Substitutions in a minibinder against a DUF86 domain-containing protein

The binder covered a mostly helical surface on its target, a DUF86 domain-containing protein from Actinomycetota. This surface combined a nonpolar patch of tryptophan, valine, leucine and methionine with acidic residues, arginines and a loop tyrosine.

Target sequence: MSGQRDESLVLDDIIDAARRLIDLGSDVPTATIGLDRDHNEMILWNLVVLGEATKRLDASTRARFTQVPWSSVARTRDRVTHHYEGIDWETVGQIIDIDLPVVLKQLVAIRDTLRAEFDAT

Starting binder, 92 residues: MNEEFKKTIEEIIKVFPEDDEAQEKDLEKLRELLREASSENEMIKAFIYLLNIVQRHFPDDEDSDEREELFDKVFDVMLEFHRQQREEDEAQ

Backbone model:
Amino acid sequence: MSGQRDESLVLDDIIDAARRLIDLGSDVPTATIGLDRDHNEMILWNLVVLGEATKRLDASTRARFTQVPWSSVARTRDRVTHHYEGIDWETVGQIIDIDLPVVLKQLVAIRDTLRAEFDAT
Amino acid sequence: MNEEFKKTIEEIIKVFPEDDEAQEKDLEKLRELLREASSENEMIKAFIYLLNIVQRHFPDDEDSDEREELFDKVFDVMLEFHRQQREEDEAQ
């Protein structure tokens, strides 16, 4: 189905944003996340991309792969847009250091599964 | 490349009311950022500043049609920019 190809491209956006967030977090100790303005802007950018791309992923795909906490991932956009001036940088650091490495592995496996299914059809 | 995205941002900000001195100061700063932006990082700074202005102007999470349309426009252009940068990186 053409929708499966498009879903793989949306997953690429999600995966790329998650990888960039993990890379940004690995450059500094968790306690210092939120102290560097340029670093903050890159983090906020990738949180928006991560959440927005996740919201655009087909609901049927999200329902199929329930191991990913899709609602929590989608909310990363909302953390930036609804609470911009009061960003909880400690929570952002925990998302990056603890939650995202697990989610990234899951997303890569899902993308590999979808690509293999597309190629078999 | 960046010029099409700058044009889109300029169109987005035209719908902002200009009857608030603090908002007009924010818009002047955004225009300066756009004028100076040449790199991916500089464009990202401009996008984040735009998002900040939109959130400041529409701070309540009680939604209006105007607020929703504005955020949708900003998110659309942010995602398109993200995808274009990734495509350029992969082509190199």
């Amino acid at each position: 189905m053409s929708g499966q190809r498009d879903e793989s491209l949306v997953l690429d956006d999600i995966i790329d944003a998650a990888r960039r967030l993990i890379d940004l977090g690995s450059d500094v100790p968790t306690a210092t996340i939120g102290l560097d303005r340029d670093h903050n802007e890159m983090i906020l950018w990738n949180l928006v991309v991560l959440g927005e791309a996740t919201k655009r992923l087909d609901a049927s795909t999200r329902a199929r792969f329930t191991q990913v906490p899709w609602s929590s991932v989608a909310r990363t956009r909302d953390r930036v847009t609804h609470h911009y001036e009061g960003i909880d940088w400690e929570t952002v650091g925990q998302i990056i250091d603890i939650d995202l490495p697990v989610v990234l592995k899951q997303l890569v496996a899902i993308r590999d599964t979808l690509r293999a299914e597309f190629d078999a059809t | 490349m960046n010029e099409e995205f700058k044009k889109t941002i300029e169109e987005i900000i035209k719908v902002f009311p200009e009857d608030d001195e603090a908002q007009e100061k924010d818009l002047e700063k955004l225009r300066e950022l756009l004028r100076e932006a040449s790199s991916e990082n500089e464009m990202i700074k401009a996008f984040i500043y735009l998002l900040n202005i939109v959130q400041r102007h529409f701070p309540d999470d009680e939604d209006s049609d105007e607020r929703e349309e504005l955020f949708d426009k900003v998110f659309d252009v942010m995602l398109e920019f993200h995808r274009q940068q990734r495509e350029e990186d992969e082509a190199q």

The binder's third helix lay against target M42, W45, T81 and Y84, while its fourth reached from target T81 past W45 and V49 to D13 and D16. All structures were computed, and each effect reflects a model's assessment of the interface rather than a measurement. Every step was made on the best design so far, called the parent, and compared with it.

Step 1. R56E+H82F was predicted to weaken binding greatly. Reversing the charge at binder position 56 removed a salt bridge to target E85. Binder H82 had hydrogen-bonded to target D16 and touched V49, whereas phenylalanine, which lacks a polar group, rested against target W45. Either loss could have mattered.

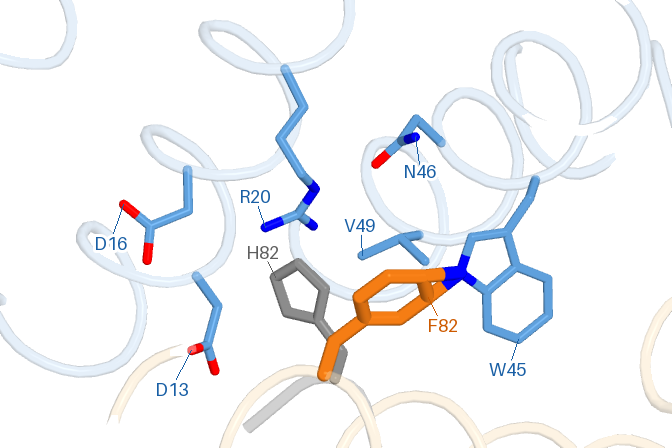
H82F is shown with the old side chain in gray, the new one in orange, and target residues including D16, W45 and V49 in blue. These views use one predicted model apiece and draw its polar contacts as dashes; the text counts only contacts that most of the models share.

Step 2. For L51W+H82F, predicted binding was much weaker. The bulky tryptophan in binder helix 3 met target W45 and V48 instead of T81, and binder F82 lay against target R20 and V49 without the hydrogen bond to D16. The whole binder shifted, making the two effects hard to separate.

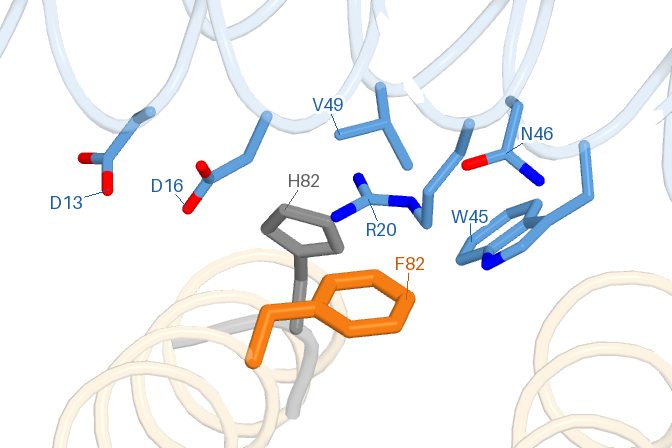
H82F is shown with target D16, R20, W45 and V49.

Step 3. N52K+F75L was predicted to strengthen binding, and this design became the parent. Binder K52 lay against target Y84, as asparagine had. In helix 4, the smaller leucine kept contact with target E52 and R77 but gave up V48 and T81. Binder R67 gained a hydrogen bond to the target T81 backbone, and binder L79 reached target A53, suggesting that the helix settled more comfortably.

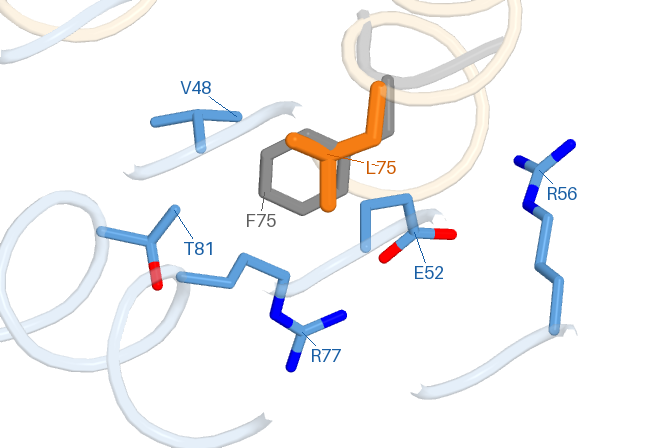
F75L is shown with target V48, E52, R77 and T81.

Step 4. E32K+D89E left predicted binding about the same, so the parent stayed. Position 32, in binder helix 2, made no stable target contact with either side chain. Binder E89 preserved the aspartate's salt bridge to target R20, although its negative charge came near target D16.

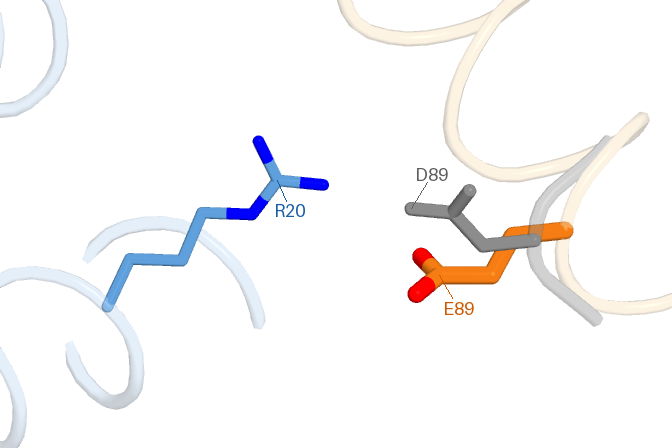
D89E is shown beside target R20.

Step 5. I48L+F71L had little predicted effect and was not kept. Binder L48 still touched target L44 but exchanged W45 for E41 and Y84. Binder L71 only grazed target T81, where phenylalanine had packed. A new salt bridge from binder K52 to target E85 may have offset these losses.

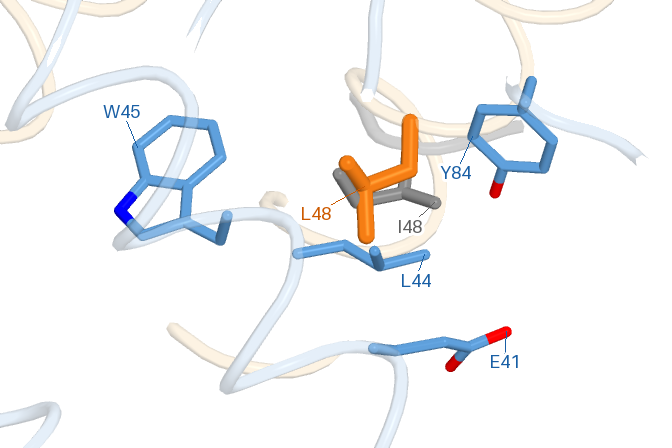
I48L is shown among target E41, L44, W45 and Y84.

Step 6. With V74L+H82Q, modelled binding weakened sharply. Binder position 74 had no lasting target contact before or after. Binder Q82 hydrogen-bonded to target W45 and N46 but lost the histidine's bond to D16 and its packing on D13, D16 and V49. Polarity alone was apparently no substitute for that ring.

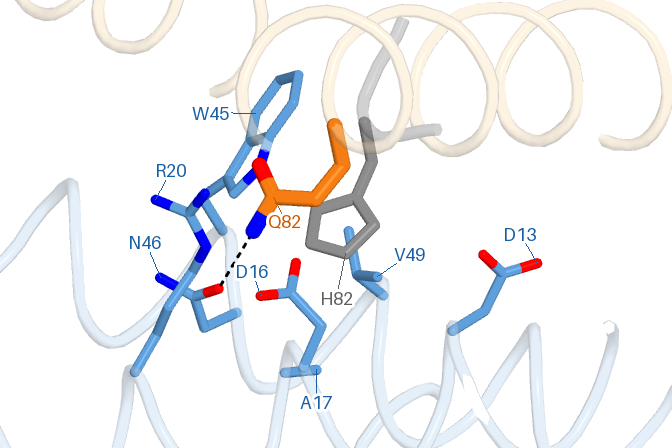
H82Q is shown with target D16, R20, W45 and N46.

Step 7. N41F+F47M made no appreciable difference to predicted binding and was set aside. In binder helix 3, the larger F41 touched target D38 as well as M42. Binder M47 took over the phenylalanine's contact with target W45, suggesting that a flexible nonpolar chain could serve there.

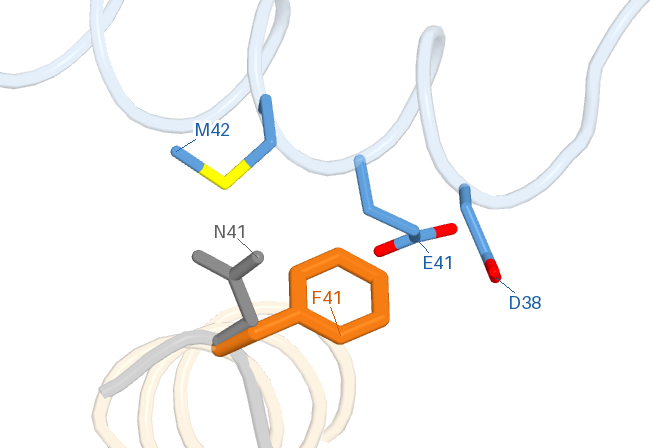
N41F is shown near target D38, E41 and M42.

Step 8. R67K+M78L was predicted to weaken binding substantially. The shorter lysine lost the arginine's hydrogen bond to the target T81 backbone. Binder L78 kept target W45 and V48 and added V49, while binder I48 lost target W45. Since the R67 bond had also vanished in step 7 without penalty, a poor fit of branched leucine seemed the likelier cause.

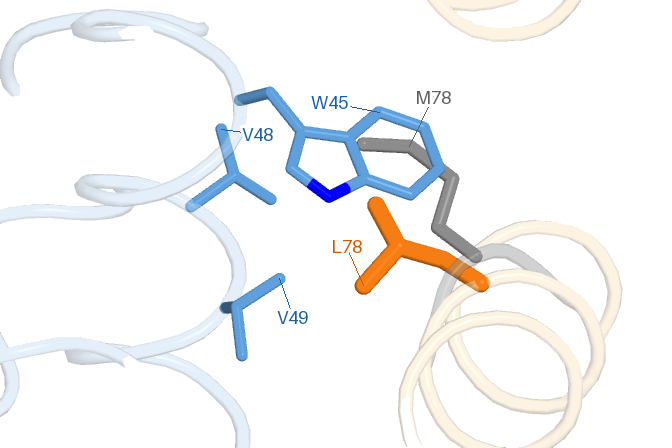
M78L is shown against target W45, V48 and V49.

Step 9. I48K+M78I greatly weakened predicted binding. The binder could not be placed reliably, so no new contacts could be read. Both original residues had covered target W45, and introducing a charge and a more rigid, branched chain there plausibly disrupted the nonpolar packing.

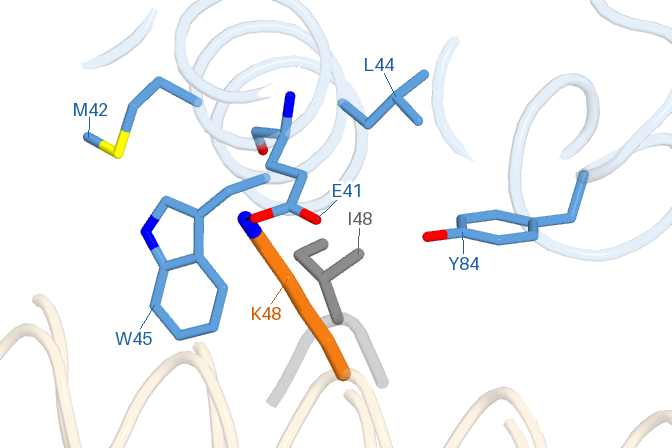
I48K is shown with target E41, L44, W45 and Y84.

Step 10. After Q55F+R83Q, binding was expected to be far weaker. Binder F55 lay against target H82 and Y84 but could not reproduce glutamine's hydrogen bonds to the target backbone at T81 and Y84. Binder R83 had touched target L9 and formed a salt bridge with D13, which neutral glutamine scarcely reached.

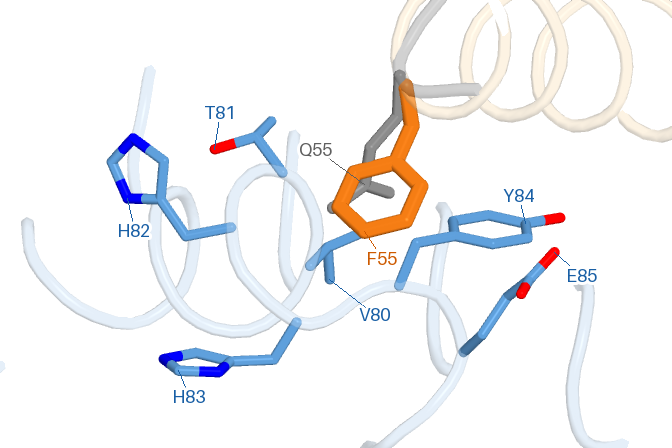
Q55F is shown beside target T81, H82 and Y84.

Step 11. K52W+F81L brought a large predicted weakening. Binder positions 52 and 81 kept their respective target partners, Y84 and W45, so the direct contacts did not explain it. Elsewhere, binder E40 lost its salt bridge to target R20 and binder I48 left target W45, hinting at a wider disturbance.

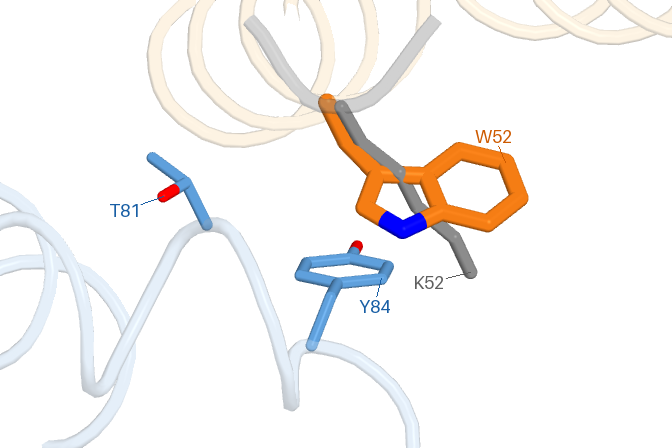
K52W is shown near target T81 and Y84, with the old binder superimposed on the new pose.

Step 12. Q55E+R86Y was predicted to weaken binding severely. Glutamate, lacking glutamine's hydrogen-bond donor, lost the backbone bonds to target T81 and Y84 and made only glancing contact. Binder Y86 still touched target D16 but gave up arginine's salt bridge to D13. Removing a positive charge probably suited this acidic region poorly.

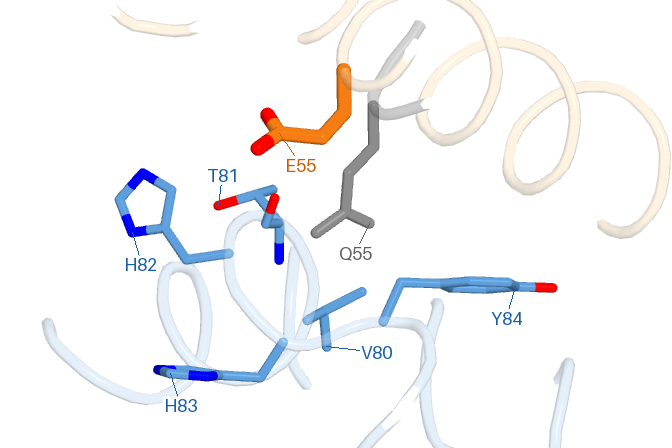
Q55E is shown with target T81, H82 and Y84.

Step 13. With I48L+L75A, predicted binding held roughly level, and the parent was retained. Binder L48 met target E41 and Y84 in place of L44 and W45. Binder A75 still touched target E52 and R77, so bulk seemed unnecessary there, although new salt bridges, including binder D72 to target R77, may have compensated.

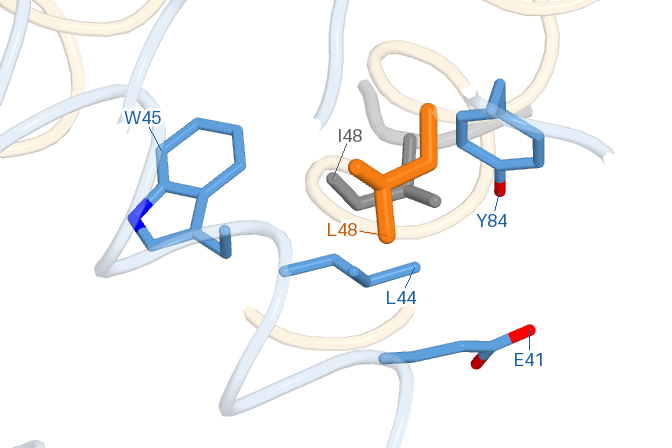
I48L is shown with target E41, L44, W45 and Y84.

Step 14. K52M+H82I weakened computed binding by a wide margin. Methionine maintained lysine's packing on target Y84. Binder I82 touched target W45 and V49 but abandoned D13 and D16. Like phenylalanine and glutamine before it, it made no hydrogen bond to target D16, a plausible common cause.

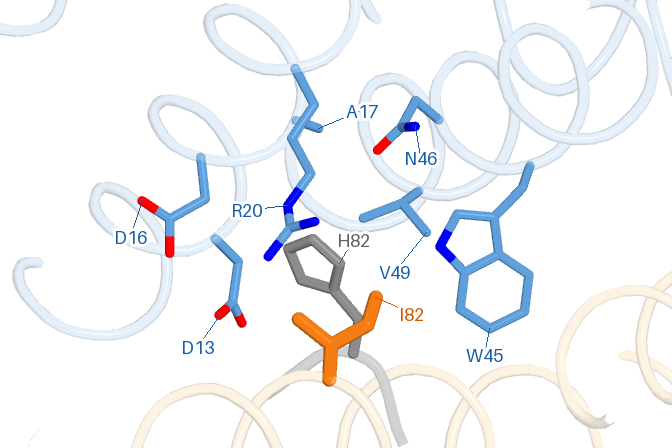
H82I is shown among target D13, D16, W45 and V49.

Step 15. D76Q+R83H was predicted to weaken binding. Binder helix 4 lost two salt bridges: Q76 no longer engaged target R56, and H83 offered target D13 only a hydrogen bond. Charge pairing appeared useful at one or both sites.

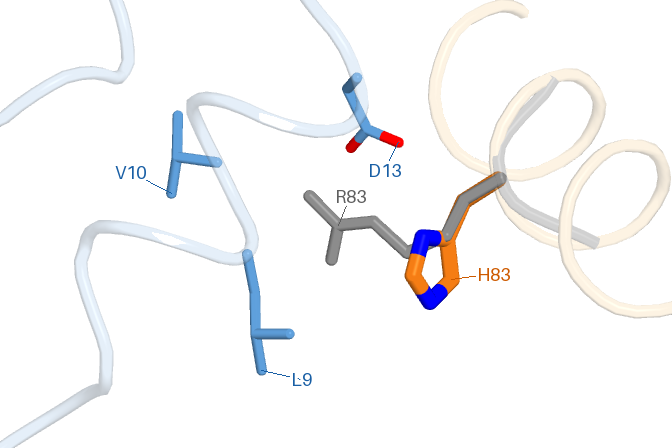
R83H is shown near target L9, V10 and D13.

Step 16. F47M+K52R was essentially neutral for predicted binding and was not carried forward. Methionine again replaced phenylalanine against target W45. Arginine preserved lysine's charge and its packing on target Y84, adding a hydrogen bond to that residue's backbone, while binder R67 lost its bond to target T81.

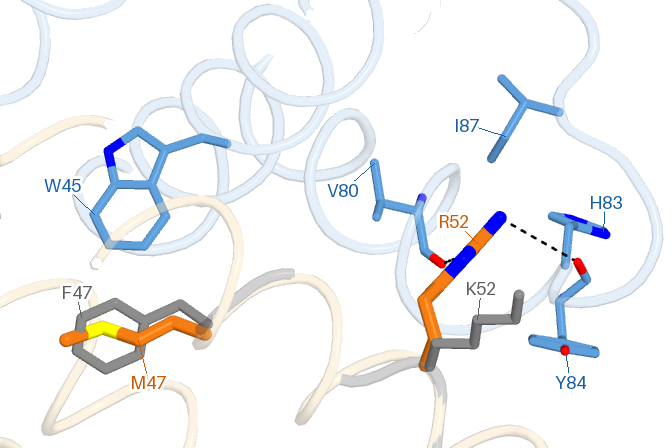
K52R+F47M is shown with target residues including W45 and Y84.

Step 17. Q55L+F71L strengthened predicted binding and gave a new parent. Binder L55 packed against target T81 and Y84 without glutamine's hydrogen bonds, binder L71 kept the contact with target T81, and binder H82 gained target A17. F71L had belonged to a neutral pair in step 5, which pointed tentatively to nonpolar packing by L55.

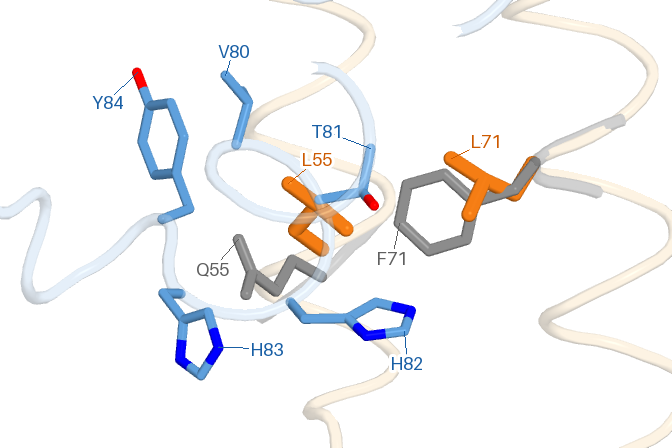
Q55L+F71L is shown beside target T81, H82 and Y84.

Step 18. For N41F+L55Q, the prediction was weaker binding. Binder F41 covered target D38 and M42, where asparagine had only brushed M42. The restored glutamine hydrogen-bonded to the target Y84 backbone but lost leucine's contact with T81, and binder R86 lost a salt bridge to target D12. This supported leucine at position 55 without isolating its effect.

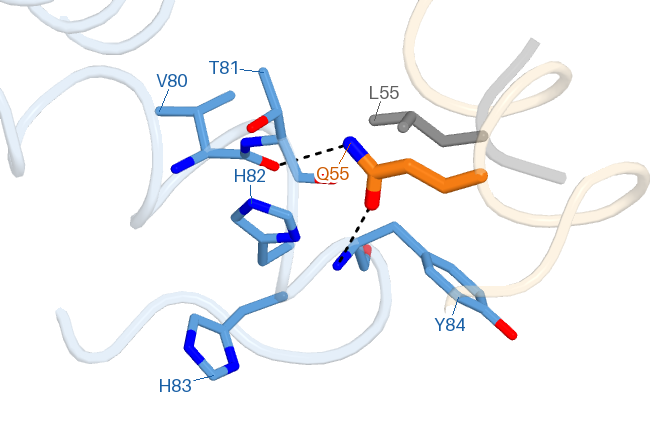
L55Q is shown with target T81, H82 and Y84.

Step 19. N41F+I48L left modelled binding largely unchanged, so the parent stood. Binder F41 spread over target D38, E41 and M42, while binder L48 kept target W45 and traded L44 for E41. Binder H82 lost some packing but gained a hydrogen bond to target W45. The added contact at position 41 came with no net benefit.

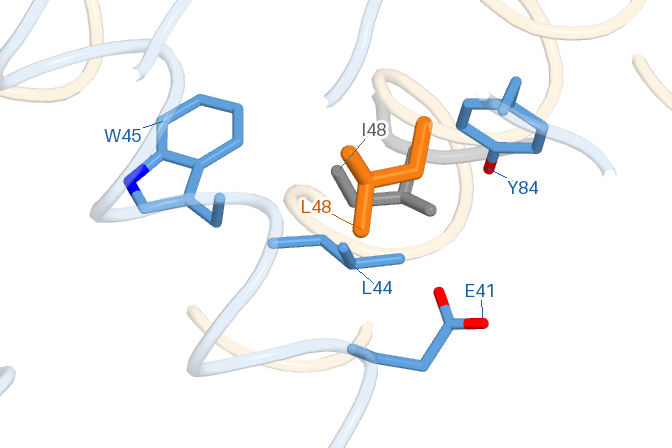
I48L is shown beside target E41, L44, W45 and Y84.

The best design came from step 17 and carried N52K+Q55L+F71L+F75L. It was predicted to bind far more strongly than the starting binder, and its interface was modelled with confidence.

Final binder: MNEEFKKTIEEIIKVFPEDDEAQEKDLEKLRELLREASSENEMIKAFIYLLKIVLRHFPDDEDSDEREELLDKVLDVMLEFHRQQREEDEAQ

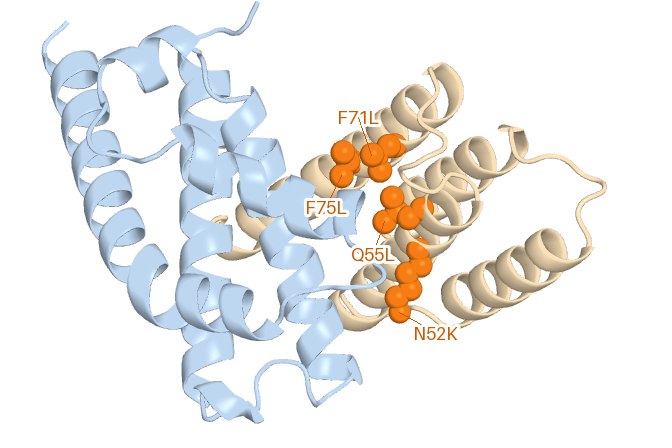
The final complex is shown with the target in pale blue, the binder in pale orange, and side chains that differ from the start as orange spheres.

The predictions favored a nonpolar center, with binder I44, F47, I48, M78 and F81 gathered around target W45. Methionine was tolerated at binder position 47 and leucine at 48. Near target T81 and Y84, the preferred binder had leucines at 55 and 71 and a positive residue at 52, while leucine or alanine sufficed at 75. The polar contacts of the best design included binder H82 hydrogen-bonded to target D16, binder R83 and R86 paired with target D13, and binder D76 paired with target R56.

Because all substitutions came in pairs, individual preferences remained inferences. The predictions argued most consistently against replacing binder H82. They also disfavored pairs that removed the binder's charges at 76, 83 or 86, put lysine at 48, replaced M78 with a branched chain, placed phenylalanine or glutamate at 55, or combined tryptophan at 52 with leucine at 81.